# Designing a minibinder against bleomycin resistance protein

The target is the bleomycin resistance protein from Actinomycetes.

Target sequence: MPKPQLFPSVIYRDFDTGAAFLAELGFVEVLVVRDESDPTRVEHSQFRWRDNGGLMAGSVRPDSEHAKESRVGTGGVYLVVDTDAEVDRVHARALAAGGTSIREPEDMDYGGRGSTVRDPEGNEWSIGSYPGE

Starting binder sequence: MNEKAEEIQFALELALRSREVRDMSIEDQIRVLKRAARPLAKNLDIEILDLNDEGPIVFLTVKVDGKEYRFEIDLEELRVRLEEV

Here is the predicted structure of the unmutated complex.
Amino acid sequence: MPKPQLFPSVIYRDFDTGAAFLAELGFVEVLVVRDESDPTRVEHSQFRWRDNGGLMAGSVRPDSEHAKESRVGTGGVYLVVDTDAEVDRVHARALAAGGTSIREPEDMDYGGRGSTVRDPEGNEWSIGSYPGE
Amino acid sequence: MNEKAEEIQFALELALRSREVRDMSIEDQIRVLKRAARPLAKNLDIEILDLNDEGPIVFLTVKVDGKEYRFEIDLEELRVRLEEV
């Protein structure tokens, strides 16, 4: 399998709540490196989406340009799933995990099905079964 | 080469080259890369045999499927070398 070459970065105030939401969307944890003095804070983490998608996430660090507070809630991408039915299932799991619906699952003019959810910290994730061209 | 060993190599290279880790001091980079070994090994269900550092290189040895693999995580070259021991 080709290795992933694109890794969005998401910053959370409450990493464990954010990571739980990511897991309900379907992200798979590769590693989480926690701060030694405060284990609720994460210095680096990696997740995978299906066969070739990736994501990095971390905790807010006030003294870091790349992990500062203003980064919270500014993330999100389009996530491809294999089937129309998966779009609905992922959307439902996201809501159960504390997300809110921005766009309910619906059939798309260009094919497939799509939905959009906002996670507990404001990142917006679109889920669709259209794989692109 | 073993698929789990290659996954370890890739994850460590990604961490090593990430903006968040690159922006840390060398001392903090070493600390974070060493601390990455345990959760990575746990999630892949592998055994760590040795973990240490010398200068700008972190050394990790693991046992995967009965064989030993050694990683050199080079903070100056930004590469992770992998060899079967």

Every structure and outcome here is a computed prediction, and none comes from a measurement.

1. What happens when A36Q replaces an alanine in the binder's third helix with glutamine? Predicted binding is far weaker. A36 rests against the target's L31, and with glutamine there the model cannot place the binder with any confidence. The likely reason is that a long, polar side chain does not fit where a methyl group meets a leucine. The starting design remains the incumbent, the best design so far and the one on which the next round builds.

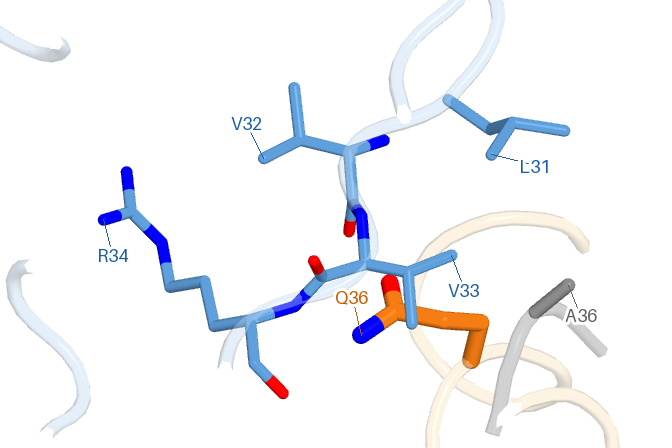
A36Q, laid onto the earlier pose, with the old side chain in gray, the new one in orange and target residues L31, V32, V33 and R34 in blue. Throughout, dashed lines are the polar contacts of just the one model drawn; some don't hold up in repeat predictions, and the text doesn't count them.

2. How does P39S, about a turn further along the same helix, fare? Predicted affinity rises. The proline only grazes target V30 and V32, whereas the serine sits against target L31 and hydrogen-bonds to the backbone of V32. Proline has no hydrogen bond donor, so serine's small hydroxyl plausibly makes better use of this target strand. The predicted gain comes even though binder R35 loses its salt bridge to target E43. P39S is carried forward.

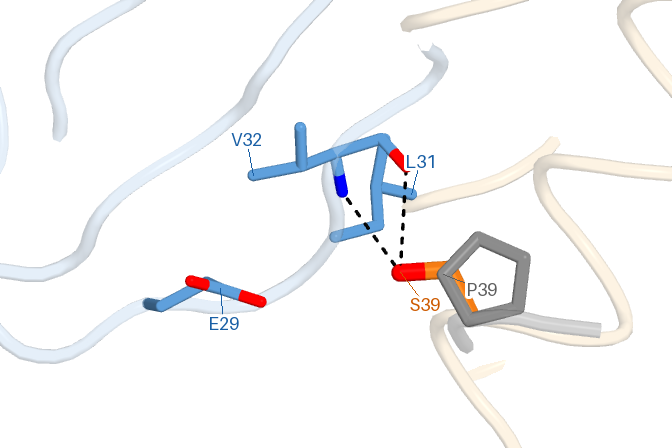
P39S beside target residues E29, L31 and V32.

3. What does F10I/E20A/D23N/L40K, spread over three helices, do? It brings a large predicted loss, with no reliable binding pose. In the incumbent, F10 lies against target K3, P4 and F7, and L40 covers target V30 and L31, while E20 and D23 hardly reach the target. A charged lysine facing valine and leucine is a reasonable suspect, but its effect cannot be separated from those of the other mutations.

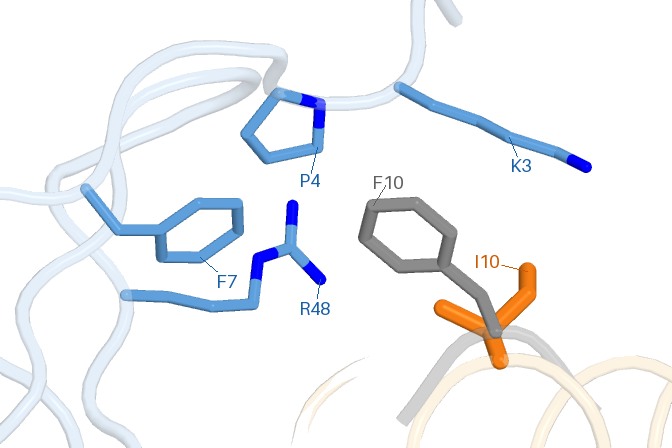
F10I with target residues K3, P4, F7 and R48.

4. Which way does L14G/M24D/V32I/R35P move the prediction? Predicted affinity decreases. Glycine in the first helix gives up most of L14's packing against target F7, Q46 and M56. Proline in the third removes R35's hydrogen bond to the backbone of target R34 and its contact with E36. Both replacements also tend to destabilize helices. The loop residue D24 gains a salt bridge to target R61 but sits near the like charge of E43, and I32 keeps the valine's contact with target V33. The costs apparently outweigh the new salt bridge.

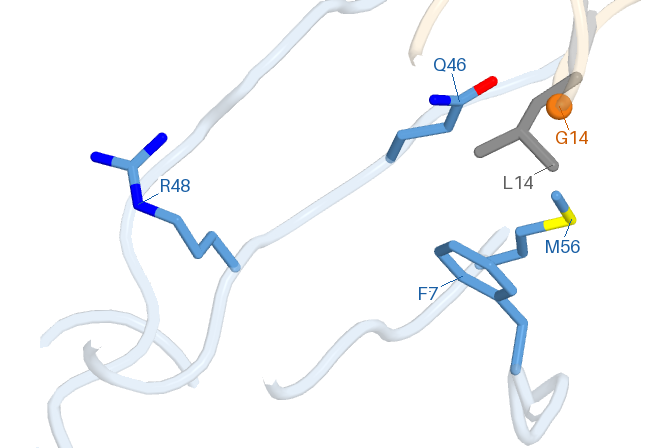
L14G with target residues F7, Q46, R48 and M56.

5. Does P56A, in a binder loop, change anything? Predicted binding is about the same. Neither proline nor alanine makes a lasting contact with the target here, so there is presumably little at the interface to gain or lose. The incumbent keeps P56.

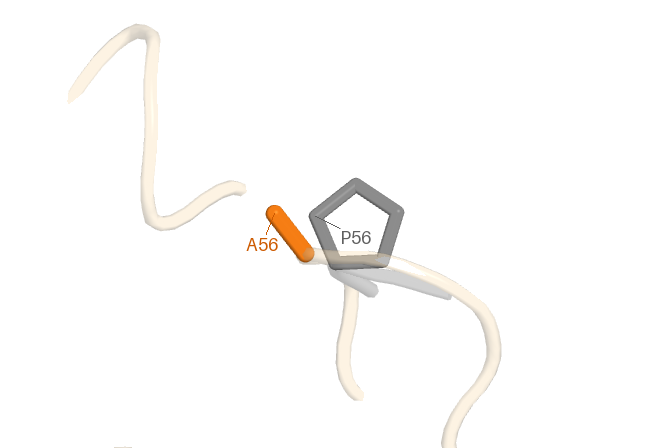
P56A, with no target residue near enough to be drawn.

6. What about R19H in the second helix? Predicted affinity holds roughly level. Arginine lies against target H66, and histidine does too, which suggests that this contact needs neither arginine's length nor its full positive charge. The mutation is not adopted.

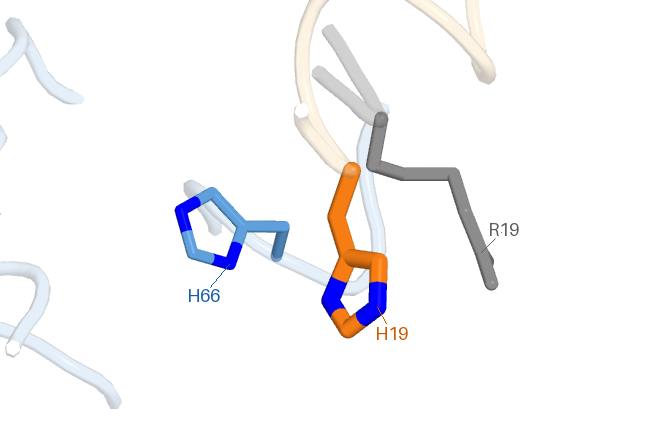
R19H next to target residue H66.

7. What follows when E6D shortens an acidic side chain in the first helix? The design is about as likely to bind, by the model, and the incumbent stays. Either acid only brushes target K3. Elsewhere, binder R31 loses its salt bridge to target E43 at no evident cost, a hint that this pairing is dispensable.

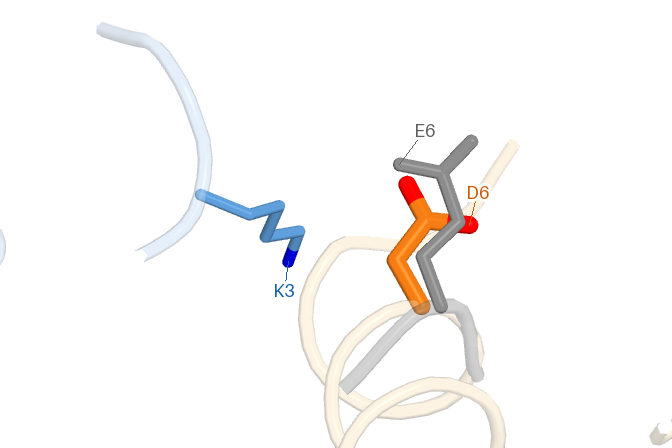
E6D near target residue K3.

8. How does the binder respond to E7D/L14F/E20A/L40V? Predicted affinity falls sharply. D7 gains a salt bridge to target K3, F14 meets target F7, Q46 and M56 as leucine does, and A20 settles against target E43. The shorter V40 keeps target L31 but lets go of V30, and binder R31 again loses its salt bridge. Crowding by the new ring or thinner packing at position 40 may contribute, but the contacts do not explain so large a drop.

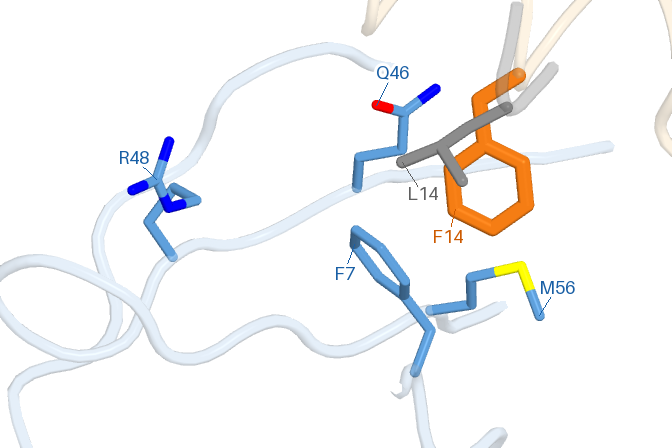
L14F with target residues F7, Q46, R48 and M56.

9. Where does F10E/A11S/E20K/K63R leave the design? It is much less likely to bind, by the model. E10 still touches target K3 but loses phenylalanine's contacts with P4 and F7. S11 retains the backbone hydrogen bond to target Q46 and adds nothing to it, K20 only skims the target, and position 63, in a binder strand, stays out of the interface. One reading is that packing is surrendered with nothing gained in return, though no single mutation can be blamed.

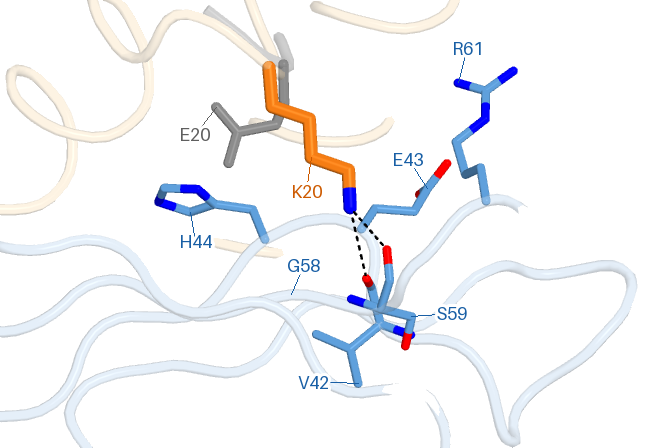
E20K with target residues V42, E43, H44, G58, S59 and R61.

10. What comes of F10I/D23Y/V32P/N43D? Predicted binding is much weaker, and the model finds no convincing way to seat the binder. Besides altering F10 and the peripheral D23, this round changes third-helix contacts: V32 rests on target V33, and N43 hydrogen-bonds to target E29 and the backbone of V30. Proline may distort that helix, while aspartate lacks asparagine's amide donor and would bring a negative charge toward E29. Either could contribute, as could the change at position 10.

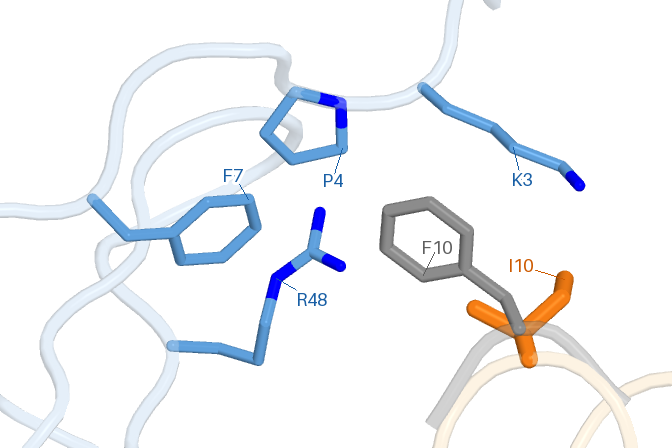
F10I beside target residues K3, P4, F7 and R48.

11. What is the effect of A11I/L14Y/R31E/S39H? The result is a large predicted loss. I11 adds packing against target V30 and L31, and Y14 adds a hydrogen bond to the backbone of target P4. However, H39 lacks serine's hydrogen bond to the backbone of target V32, and E31 gives up the salt bridge to target E43, which binder R35 takes over. Binder F10 also parts from target F7, and binder N43 from target E29. The larger side chains may be making their own contacts at their neighbors' expense.

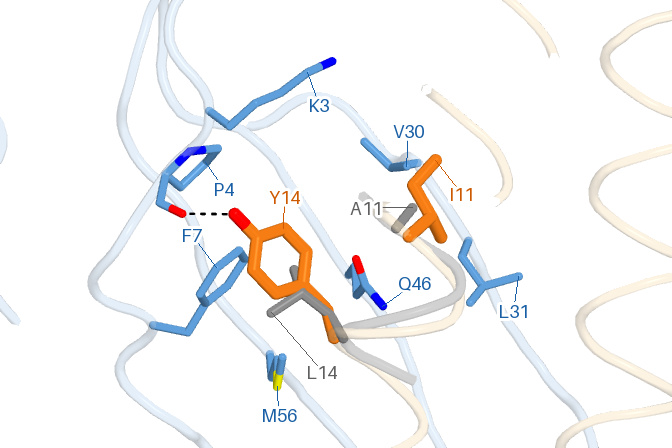
L14Y and A11I with target residues K3, P4, F7, V30, L31, Q46 and M56.

12. How does F10Q/A11N/L14A/E20A compare with the incumbent? Predicted binding is stronger. N11 keeps the backbone hydrogen bond to target Q46, adds a side-chain hydrogen bond to it and lies against target V30. Nearby, binder A15 gains a backbone hydrogen bond to Q46. Of their earlier packing partners on the target, Q10 retains only K3 and A14 only F7, while A20 stays at the fringe. Less bulk may let the first helix settle where it can satisfy Q46, whose amide both donates and accepts hydrogen bonds. The credit belongs to the set, and all four mutations join P39S in the new incumbent.

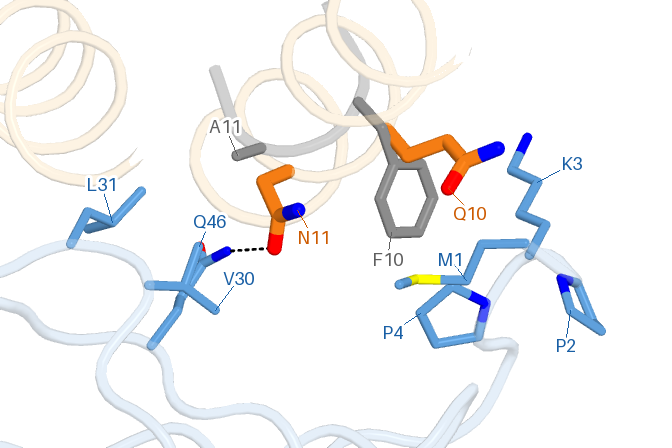
F10Q and A11N with target residues M1, P2, K3, P4, V30, L31 and Q46.

13. What does the model make of E13V/R31N/S39Y/L40S? Predicted affinity decreases steeply. V13 and N31 lose the salt bridges to target K3 and E43, respectively, and S40 no longer covers target V30 and L31. Y39 spreads across target V30, L31 and V32 but without serine's hydrogen bond. The side-chain hydrogen bonds from binder N11 to target Q46 and from binder N43 to target E29 also disappear. The cost probably reflects this combined erosion of polar and nonpolar contacts.

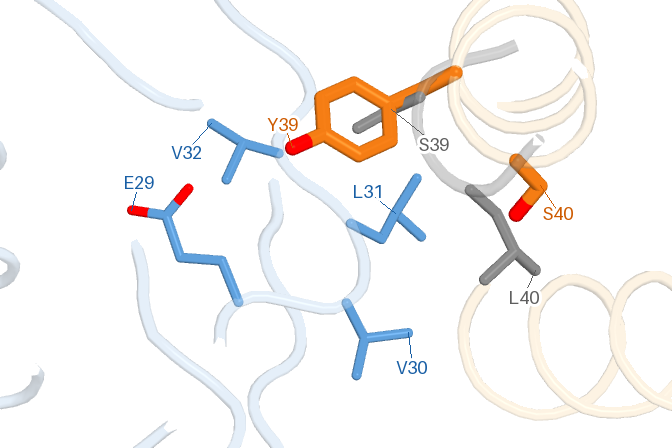
S39Y and L40S with target residues E29, V30, L31 and V32.

14. How does A15N/R19E/R35Q/S39F turn out? By the model, the design is far less likely to bind, and its pose is uncertain. In the incumbent, the small A15 and S39 lie close enough to hydrogen-bond with target Q46 and V32, so larger residues may not fit. Glutamine cannot reproduce R35's salt bridge to target E36, and R19E reverses a charge beside target H66. With no dependable structure, these explanations remain conjecture.

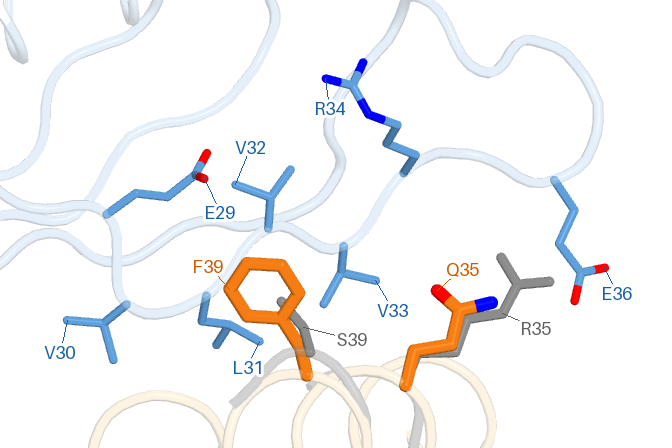
S39F and R35Q with target residues E29 through R34 and E36.

15. What happens when E13K alone reverses a charge on the first helix? Predicted affinity falls. E13 forms a salt bridge with target K3, whereas K13 makes no persistent contact, and a new contact between binder Q10 and target P4 does not make up the difference. Because the mutation comes alone, it is good evidence that the model prefers an acid to a base opposite this target lysine.

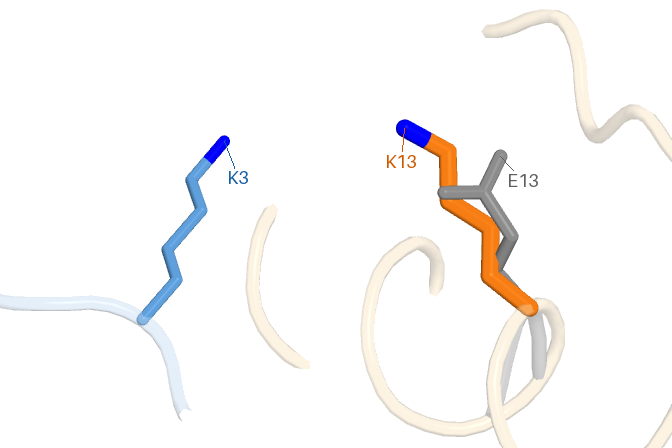
E13K near target residue K3.

16. What results from E13S/A14V/R35E/A36N? Predicted binding is far weaker, with no trustworthy pose. The set removes E13's charge opposite target K3 and puts a branched valine where A14 meets target F7. It also turns R35, the partner of target E36, into an acid likely to repel it. A36N places a larger, polar group against target L31, echoing the first round, although here the blame cannot be assigned.

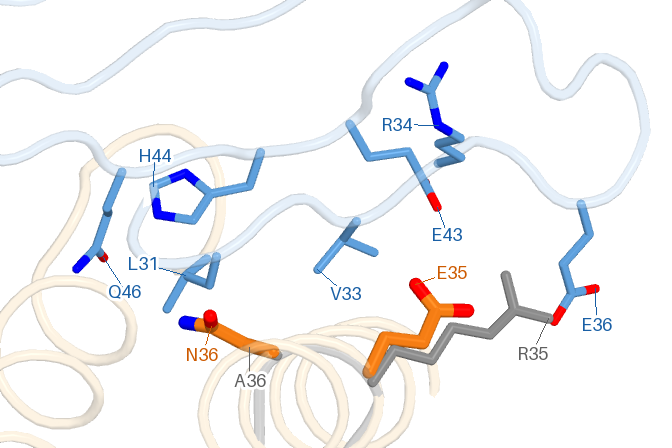
R35E and A36N, laid onto the earlier pose, with target residues L31, V33, R34, E36, E43, H44 and Q46.

17. What does R19L, a nonpolar replacement in the second helix, do? Predicted affinity is essentially unchanged. Leucine leaves target H66 and only grazes H44, while binder R22 picks up contact with H66 and a hydrogen bond to H44. That neighbor may compensate, and together with R19H the result suggests a tolerant position. The incumbent keeps R19.

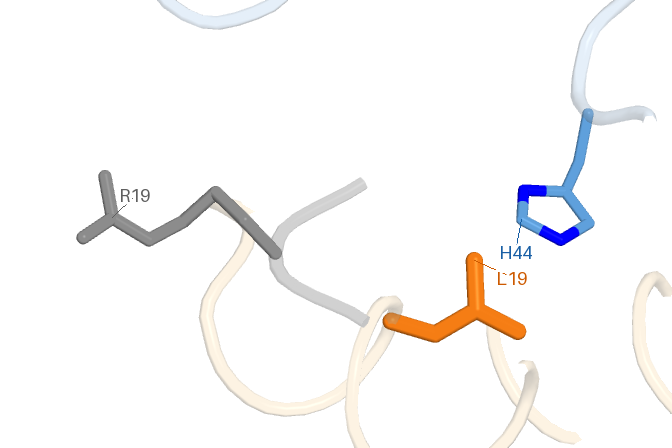
R19L, with the old binder laid onto the new pose, near target residue H44.

18. How does A14L/A20Y/S39I/V64A fare? It gives a predicted loss. L14 regains target Q46 and M56, and Y20 lies against target G58, H66 and A67, with a backbone hydrogen bond to R61. Binder S18 and D23 gain hydrogen bonds too, while binder position 64 stays clear of the target. Yet I39 lacks serine's hydrogen bond to the backbone of target V32, and binder N11 loses both its contact with target V30 and its backbone hydrogen bond to Q46. The new contacts seem to be worth less than those given up.

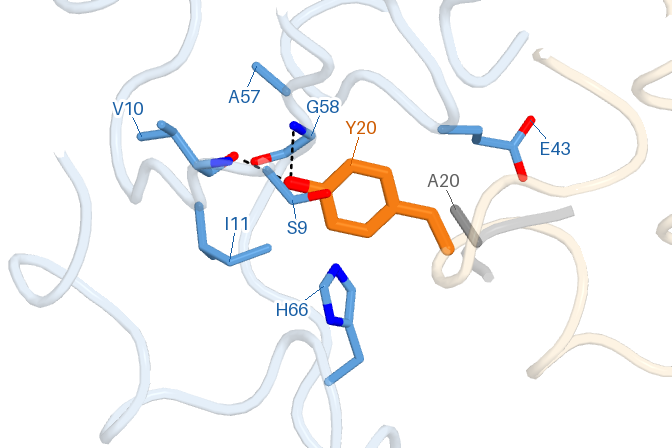
A20Y with target residues S9, V10, I11, E43, A57, G58 and H66.

The best design overall is the incumbent from round 12, which differs from the start by F10Q/A11N/L14A/E20A/P39S. Its predicted binding is far stronger than the starting design's, and its interface is modelled with confidence.

Final binder sequence: MNEKAEEIQQNLEAALRSRAVRDMSIEDQIRVLKRAARSLAKNLDIEILDLNDEGPIVFLTVKVDGKEYRFEIDLEELRVRLEEV

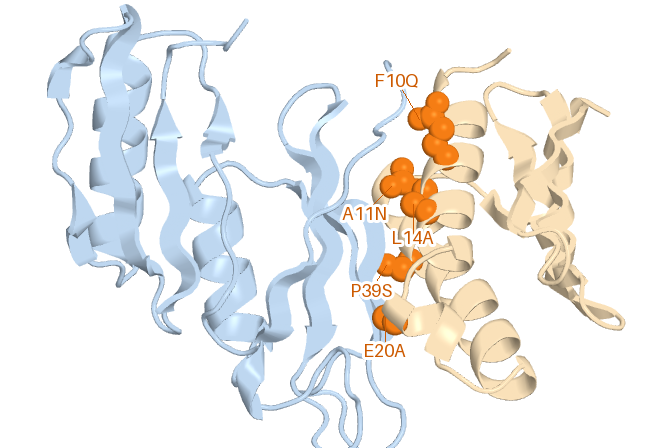
The whole final complex, with the target in pale blue, the binder in pale orange and the side chains that differ from the start as orange spheres.

What does this target want from a binder? Along the target strand from E29 to R34, the predictions favor a closely fitting third helix. Alanine at binder position 36 and serine at 39 have the most direct support: both sit against target L31, and the serine also bonds to the strand's backbone. Evidence from grouped mutations favors keeping leucine at 40 over target V30 and L31, asparagine at 43 beside target E29, valine at 32 on target V33 and arginine at 35 near target R34 and E36.

On the first helix, the predictions favor an acid at 13 opposite target K3, along with hydrogen bonds to target Q46 from asparagine at 11 and the backbone of alanine at 15. That asparagine is supported only as part of a set with glutamine at 10 and alanines at 14 and 20. Binder positions 6, 19 and 56 tolerate the replacements tried.

The predictions argue against a larger polar residue at binder position 36 and a positive charge at 13. Less certainly, since these mutations come in groups, they also disfavor bulk at 39, a shorter or charged residue at 40, acids at 35 or 43, and proline within the third helix. Extra contacts do not by themselves raise predicted affinity, and the model appears to prefer side chains that leave the hydrogen bonds to Q46 and the target's backbone intact.